Client: The target is a Treponema type I restriction modification DNA specificity domain-containing protein: MQLGCCAEIRSGLVLSRKQARVKTENRYSLLTLKSIKPDATVSERDLGVFDAVESLNKEYLTEIGDVIVRTSMPYTSVLIDKKTYGMVVSSNFVIIRCYTDKLLPEYLFWLLNTETVKRDIFKNSAGNMLAAIKPQYFCDLDIELPSLREQKLIADFNMTARKELELLERLKTEKEKLYQFCLEDKNFEFIINKKGAVK

The starting nanobody, numbered sequentially, is: QVQLVESGGGSVQAGGSLRLSCAASGVSKSMVAAGWFRQAPGKQREFVAAIDLKYGITYYADSVKGRFTITRDNAKNTMYLQMDSLKPEDTAVYYCNAQEEESDNRLVYYWGQGTQVTVSS

Here is the predicted structure of the unmutated complex.
């Protein structure tokens, strides 16, 4: 099944066409190449700001359920949710809006981030230089499209696994802070006691 | 600015091996990919191999897969192409390439001068 039969696919905005020179009432958060983290999440601190000369067409703003694909290496896809909707997407990205009676966004998010698909994207961008992949590639992409139930099983497993890994990373970070505090506090106490005893 | 300098080219008999090096200077943390391209006489430049600098994922042209290996040494800012089981059709000028995400909206490409590889029968 070609992805173009299952989703609306387009490039983001060529920013220079709508960029204002000064702050305007048409200010948006901007999804930047740097904001796409290795784990296929969006880094809030690396988001940009875009001041438009006019209100932007909704086709260039993220909607919940959009799958946004970097057109350059490493071709990471992100899934738009309640934290990331309403942002401007530049022409460095492709916007994929699934027809949800055929294709679940969470399934597509998993599929496009597989090594198999990323290698295929690369093969289709490599020539006499490494060019950005174009929306037509995704339109013509032949995908495995199981039943919506099967798509949901795969998607739910992926999203649950991703949540578990996120929680484990948070736990690791908090334990590192705790252990560092405990060890430094004890070291501090030993240093103070030795100075006092030398008296 | 980023500068790329290739080395390690030369002549070898079919079945032999060569190791190309690409040393980078002026590199920043915004470099995201590096690779090798080649151009044989009378042909267009073609992709050979690439590596994703953030994750280390490697890519190969079908014509070299299993024979060529791309690696990197981050400490030396150097990328290597190990070329084994060389064939006469591998004869070409080999170019190092790198890609930088210089800003939120720009991708910049850098090319080396090229190094000649000649494989004789």
């Amino acid at each position: 099944m070609q992805l173009g039969c299952c989703a609306e696919i387009r490039s983001g905005l060529v920013l220079s066409r709508k960029q204002a020179r000064v702050k305007t009432e048409n200010r948006y958060s901007l999804l930047t190449l740097k904001s796409i983290k290795p784990d296929a999440t969006v880094s809030e601190r690396d988001l940009g700001v875009f001041d438009a000369v006019e209100s932007l067409n909704k086709e260039y703003l993220t909607e919940i359920g959009d799958v946004i694909v970097r057109t350059s290496m490493p071709y990471t896809s992100v899934l738009i949710d309640k934290k990331t909707y309403g942002m401007v997407v530049s022409s460095n990205f492709v916007i994929i809006r699934c027809y949800t009676d055929k294709l679940l966004p969470e399934y597509l998010f998993w599929l496009l981030n597989t090594e198999t698909v990323k290698r295929d994207i690369f093969k289709n961008s490599a020539g006499n230089m490494l060019a950005a992949i174009k929306p037509q590639y995704f339109c013509d992409l032949d995908i495995e499209l199981p039943s919506l139930r099967e798509q949901k099983l795969i998607a739910d497993f992926n999203m649950t696994a991703r949540k578990e890994l996120e929680l484990l990373e948070r736990l690791k970070t908090e334990k590192e802070k705790l252990y560092q505090f405990c060890l430094e506090d004890k070291n501090f106490e030993f240093i103070i006691n030795k100075k006092g005893a030398v008296k | 600015q980023v500068q790329l300098v290739e080395s390690g080219g030369g002549s070898v008999q079919a079945g032999g091996s060569l190791r190309l090096s690409c040393a980078a200077s002026g590199v920043s943390k915004s470099m995201v990919a590096a690779g090798w391209f080649r151009q044989a006489p009378g042909k267009q430049r073609e992709f050979v191999a690439a590596i994703d600098l953030k994750y280390g994922i490697t890519y190969y042209a079908d014509s070299v897969k299993g024979r060529f290996t791309i690696t990197r040494d981050n400490a030396k800012n150097t990328m290597y192409l190990q070329m084994d089981s060389l064939k006469p059709e591998d004869t070409a000028v080999y170019y190092c390439n790198a890609q930088e995400e210089e800003s939120d909206n720009r991708l910049v490409y850098y090319w080396g001068q090229g190094t000649q590889v000649t494989v004789s029968s």

Consultant: Every structure and outcome here comes from comparing computed models, not from measurement.

Client: What does D104->E do in the binder's CDR3?

Consultant: D104 only grazes target N92. Predicted affinity is about the same, so the baseline stays. The longer glutamate reaches target L30 and its backbone hydrogen-bonds to N92, with no evident benefit.

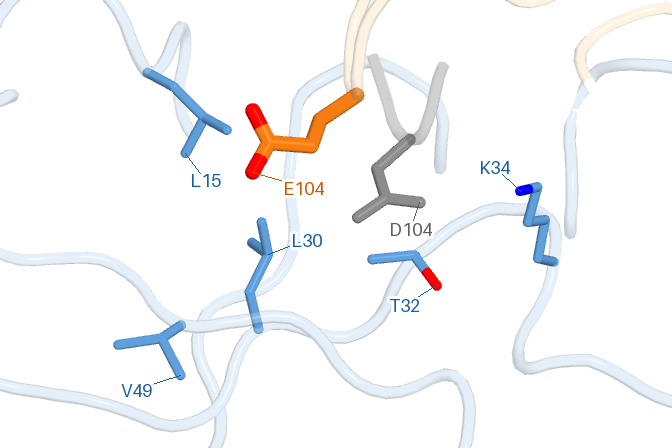
D104->E near target L30 and T32, with the old side chain gray, the new one orange and target residues blue. These views use one predicted model apiece and draw its polar contacts as dashes; a bond that most other predictions lack is treated as absent in the text.

Client: What about I57->F, Y59->I and N97->D together?

Consultant: In CDR2, I57 has no stable contact and Y59 rests on target M73 and F122; in CDR3, N97 brushes target L130. This variant scores below the baseline and cannot be placed reliably. Losing the tyrosine ring may matter, but the substitutions are not separated.

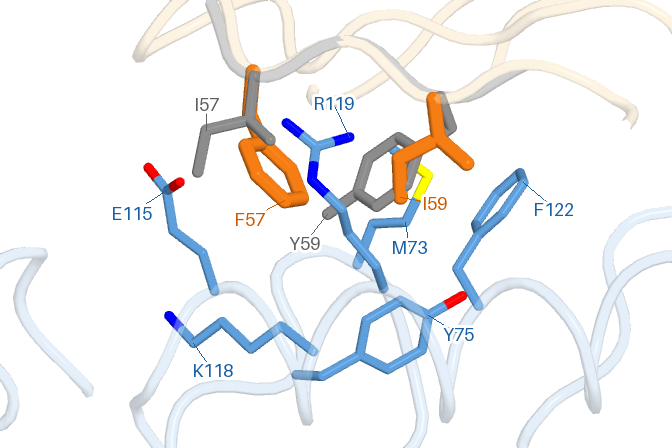
Y59->I and I57->F, overlaid on the baseline pose, near target M73, R119 and F122.

Client: And E101->V?

Consultant: E101 in CDR3 touches target L33 and forms a salt bridge with target R70. The substitution is expected to hurt. No dependable pose emerges, plausibly because valine cannot pair with the arginine's charge.

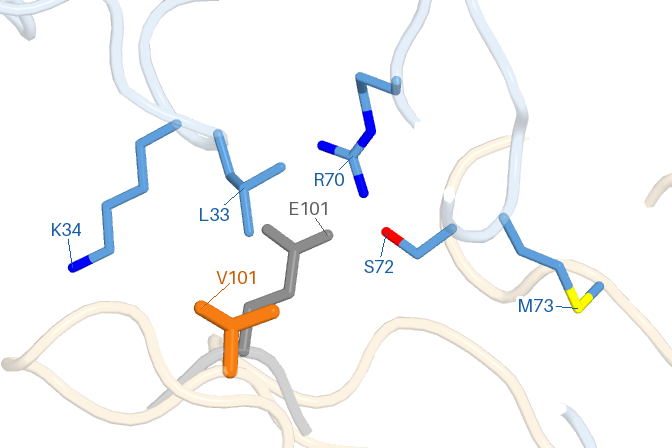
E101->V, overlaid on the baseline pose, near target L33 and R70.

Client: How do Y55->F, Y59->L and N105->V fare?

Consultant: Y55 in CDR2 lies against target P38 and P74, Y59 against M73 and F122, and N105 in CDR3 skims target L15, S90 and N92. Predicted affinity is lower, and the pose is uncertain. Each substitution removes a polar group, but none can be blamed individually.

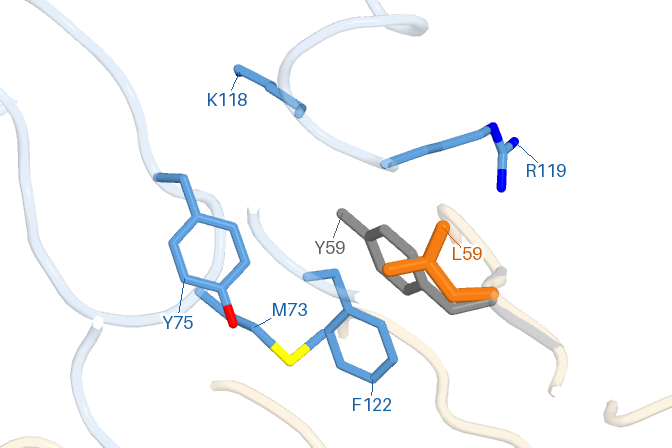
Y59->L, overlaid on the baseline pose, near target M73 and F122.

Client: What about Y55->K alone?

Consultant: This replaces the ring lying on those two target prolines. The modelled interaction gets weaker, with no reliable placement. A flexible, positive side chain may suit that nonpolar patch poorly.

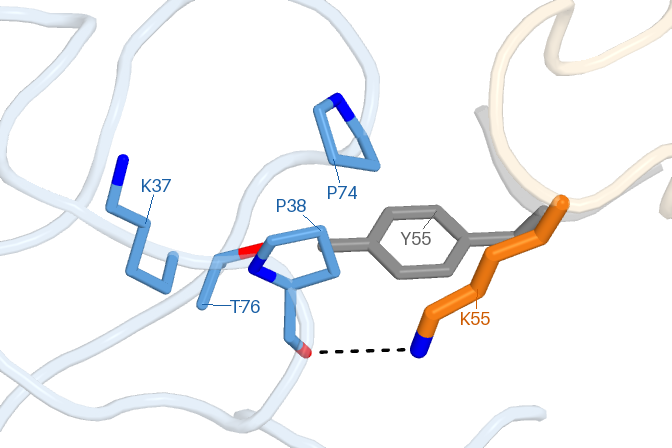
Y55->K near target K37, P38 and P74.

Client: And Y55->S with I57->L and N105->D?

Consultant: Of the old residues, only Y55 makes firm contact, on the target prolines. This variant is predicted to bind far more tightly and becomes the baseline. The pose shifts: S55 has no lasting contact, binder K54 meets target P38, and L57 reaches target E115 and R119. D105 settles against target T32 and hydrogen-bonds to S90, N92 and the backbone of L33. That polar site plausibly suits a carboxylate, though the gain belongs to the substitutions jointly.

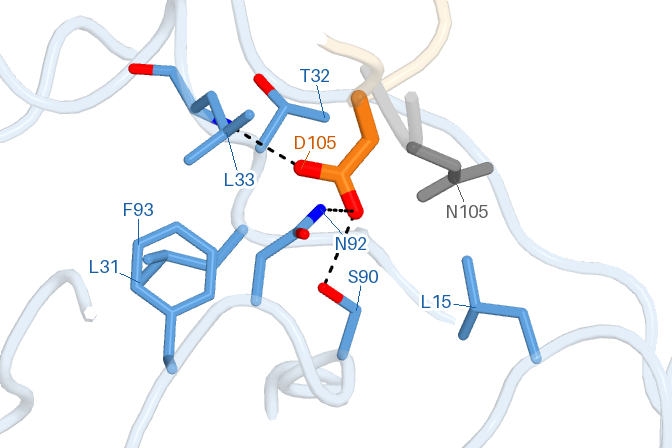
N105->D among target T32, L33, S90 and N92.

Client: From there, what do I51->L, L57->P and D105->N do?

Consultant: I51 in CDR2 grazes target M73, while L57 and D105 hold the contacts just described. The variant scores far below the baseline and has no trustworthy pose. Proline may distort CDR2, and asparagine may weaken the hydrogen-bond network.

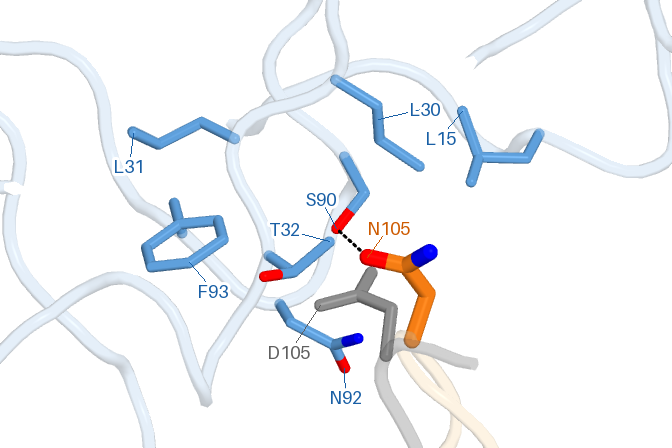
D105->N near target T32, S90 and N92.

Client: What about D105->Q by itself?

Consultant: D105 bonds to target S90, N92 and the L33 backbone. Predicted affinity is much lower, and the binder's placement is unresolved. This isolates position 105 as important: glutamine is longer and neutral, so reach, charge or both probably matter.

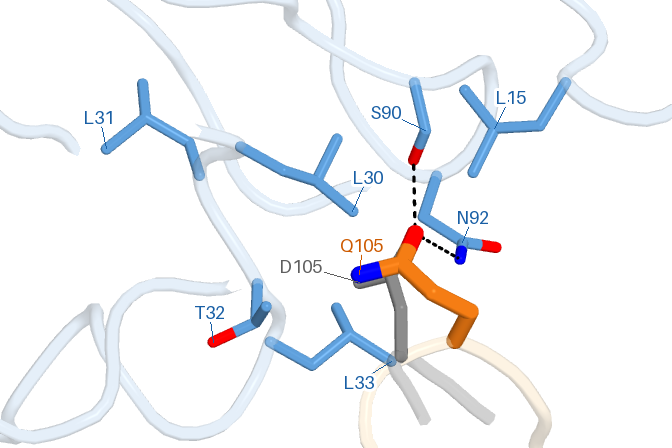
D105->Q near target L33, S90 and N92.

Client: And A50->V, E101->R and Y109->I?

Consultant: A50 in CDR2 touches target M73 and M129, E101 meets target L33, K34 and R70, and Y109 in CDR3 lies on target L130. The combination is expected to hurt badly. No clear pose results. Arginine could repel target R70, though the other substitutions may contribute.

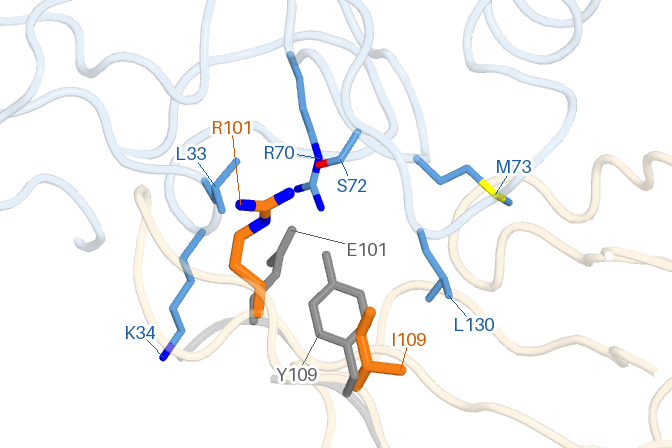
E101->R and Y109->I, overlaid on the baseline pose, near target R70 and L130.

Client: How does Y59->W compare?

Consultant: Y59 sits against target M73, R119 and F122. The modelled interaction gets much weaker. Tryptophan keeps M73 and F122 and trades R119 for target Y75, while binder D52 gains target P74. These contacts don't explain the drop; the larger ring may fit awkwardly.

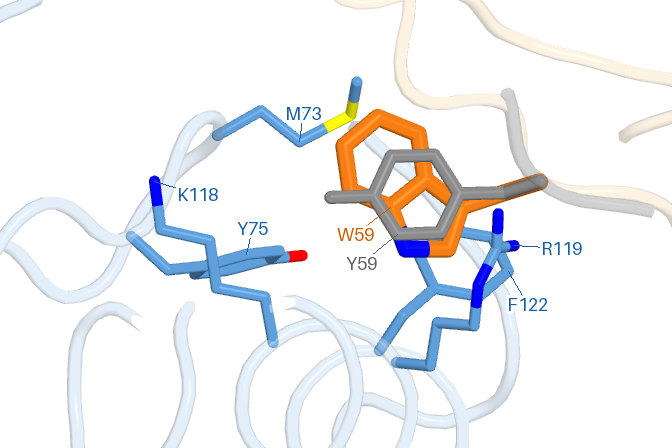
Y59->W near target M73, Y75, R119 and F122.

Client: What about A33->V in the binder's CDR1?

Consultant: A33 touches only target M73. The substitution is expected to help, and it joins the baseline. Valine keeps M73 and adds target P74 and M129, while binder Y59 gains target Y75. Its extra methyl groups probably fill spare room in this hydrophobic patch.

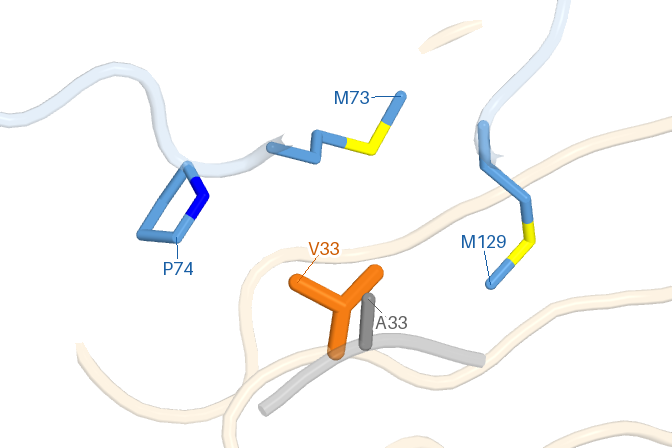
A33->V near target M73, P74 and M129.

Client: And V33->A with Q99->G and L107->V?

Consultant: V33 occupies that patch; in CDR3, Q99 lies against target M129 and bonds to its backbone, and L107 rests on target L33. This variant is predicted to bind far more weakly. Alanine retains only target M73, glycine makes no stable contact, and valine merely brushes target L33 and R70. Shrinking all three side chains probably leaves the interface underfilled.

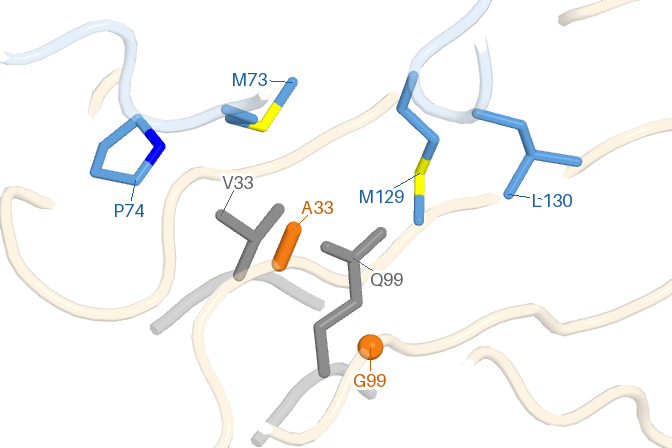
V33->A and Q99->G near target M73, P74 and M129.

Client: What does R106->E do?

Consultant: R106 in CDR3 hardly reaches target L33. The variant scores far below the baseline. Glutamate is just as peripheral, but binder E102 now engages target L33 and R70, while E101 loses L33 and Q99 loses target M129. The charge reversal seems to act indirectly, by rearranging the loop.

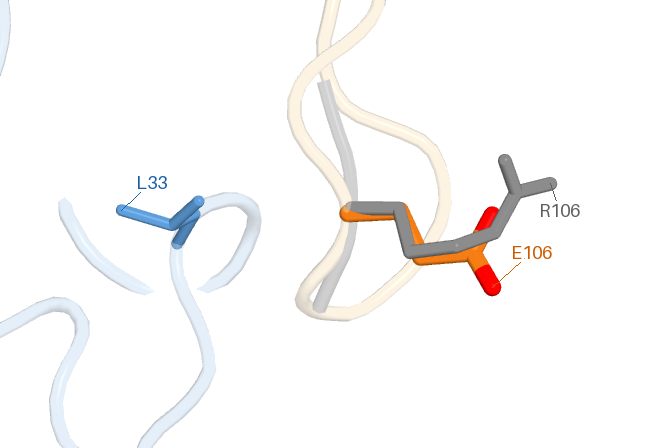
R106->E near target L33.

Client: How about G35->R, L57->D and Y59->R?

Consultant: G35 in CDR1 skims target M129, L57 lies along target E115 and K118, and Y59 covers target M73, Y75 and F122. Predicted affinity is much lower. In a shifted pose, R35 bonds to the target backbone at A126, N128 and M129, R59 does so at K123, and D57 forms a salt bridge with target R119. However, binder V33, F37 and F47 lose target M129, L130 and F122, respectively. The polar gains apparently cannot replace that hydrophobic packing.

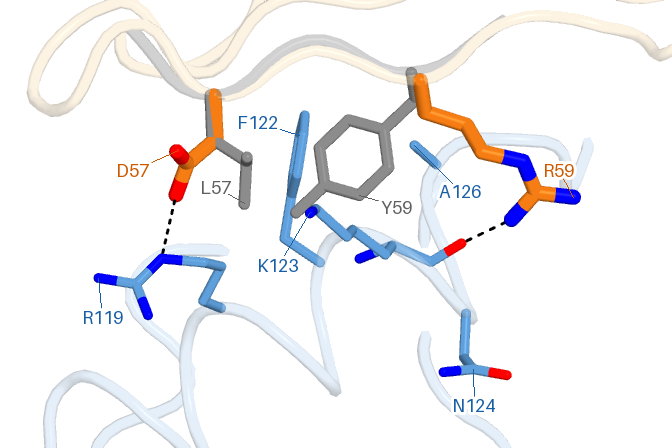
Y59->R and L57->D, with the old binder overlaid on the new pose, near target R119, F122 and K123.

Client: And L107->D?

Consultant: L107 leans on target L33. The modelled interaction gets far weaker. Aspartate forms a salt bridge with target R70 and a hydrogen bond to S72, while binder Q99 switches from the backbone of target M129 to that of M73. Lost nonpolar contact and the cost of stripping water from a charge may outweigh the new bonds.

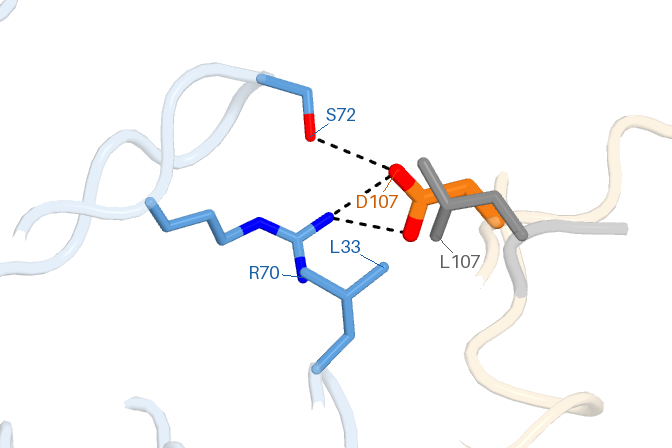
L107->D near target L33, R70 and S72.

Client: What about A50->V alone?

Consultant: A50 nestles against target M73 and M129. This substitution is expected to hurt greatly. Valine touches target M73 and F122, the pose shifts, and binder V33 and F47 lose target M129, although R45 and W111 pick it up. The extra bulk probably displaces an already snug fit.

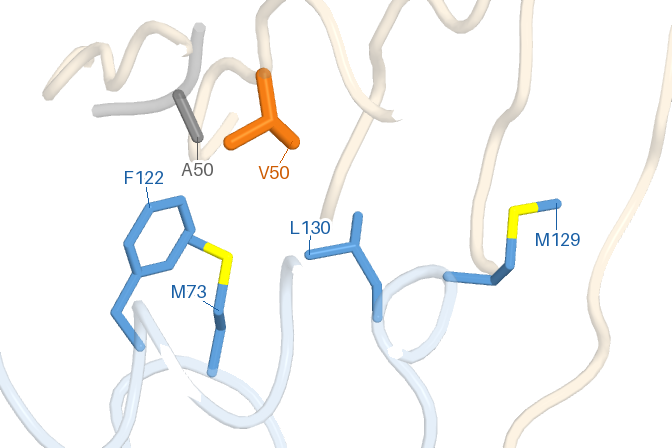
A50->V near target M73, F122 and M129.

Client: Which design is best overall?

Consultant: The one carrying A33->V, Y55->S, I57->L and N105->D. It is predicted to bind far more tightly than the start, with a confidently modelled interface: QVQLVESGGGSVQAGGSLRLSCAASGVSKSMVVAGWFRQAPGKQREFVAAIDLKSGLTYYADSVKGRFTITRDNAKNTMYLQMDSLKPEDTAVYYCNAQEEESDDRLVYYWGQGTQVTVSS

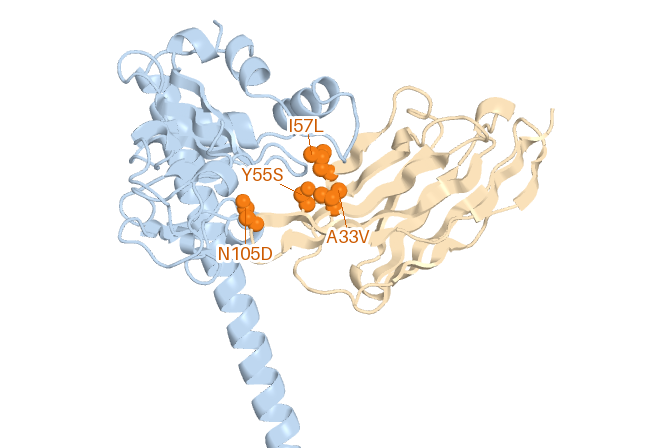
The final complex, with the target pale blue, the binder pale orange and side chains that differ from the start as orange spheres.

Client: What does this target want from a binder?

Consultant: The predictions favor closely sized hydrophobic packing over target M73, P74, F122, M129 and L130. On the binder, that means valine at 33, a small alanine at 50 and tyrosine at 59, supported by Y109 and the framework aromatics F37, F47 and W111, with Q99 bonding to the target backbone.

They also favor two well-placed acids: a short aspartate at 105 for target S90, N92 and the L33 backbone, and glutamate at 101 for target R70. Nearby, binder 107 does better as leucine and 106 as arginine. S55 and L57 belong to the best design, but their separate contributions are unknown.

The models disfavor extra bulk at binder 50 or 59, lysine at 55, acids at 106 or 107, and new salt bridges that come at the expense of hydrophobic packing.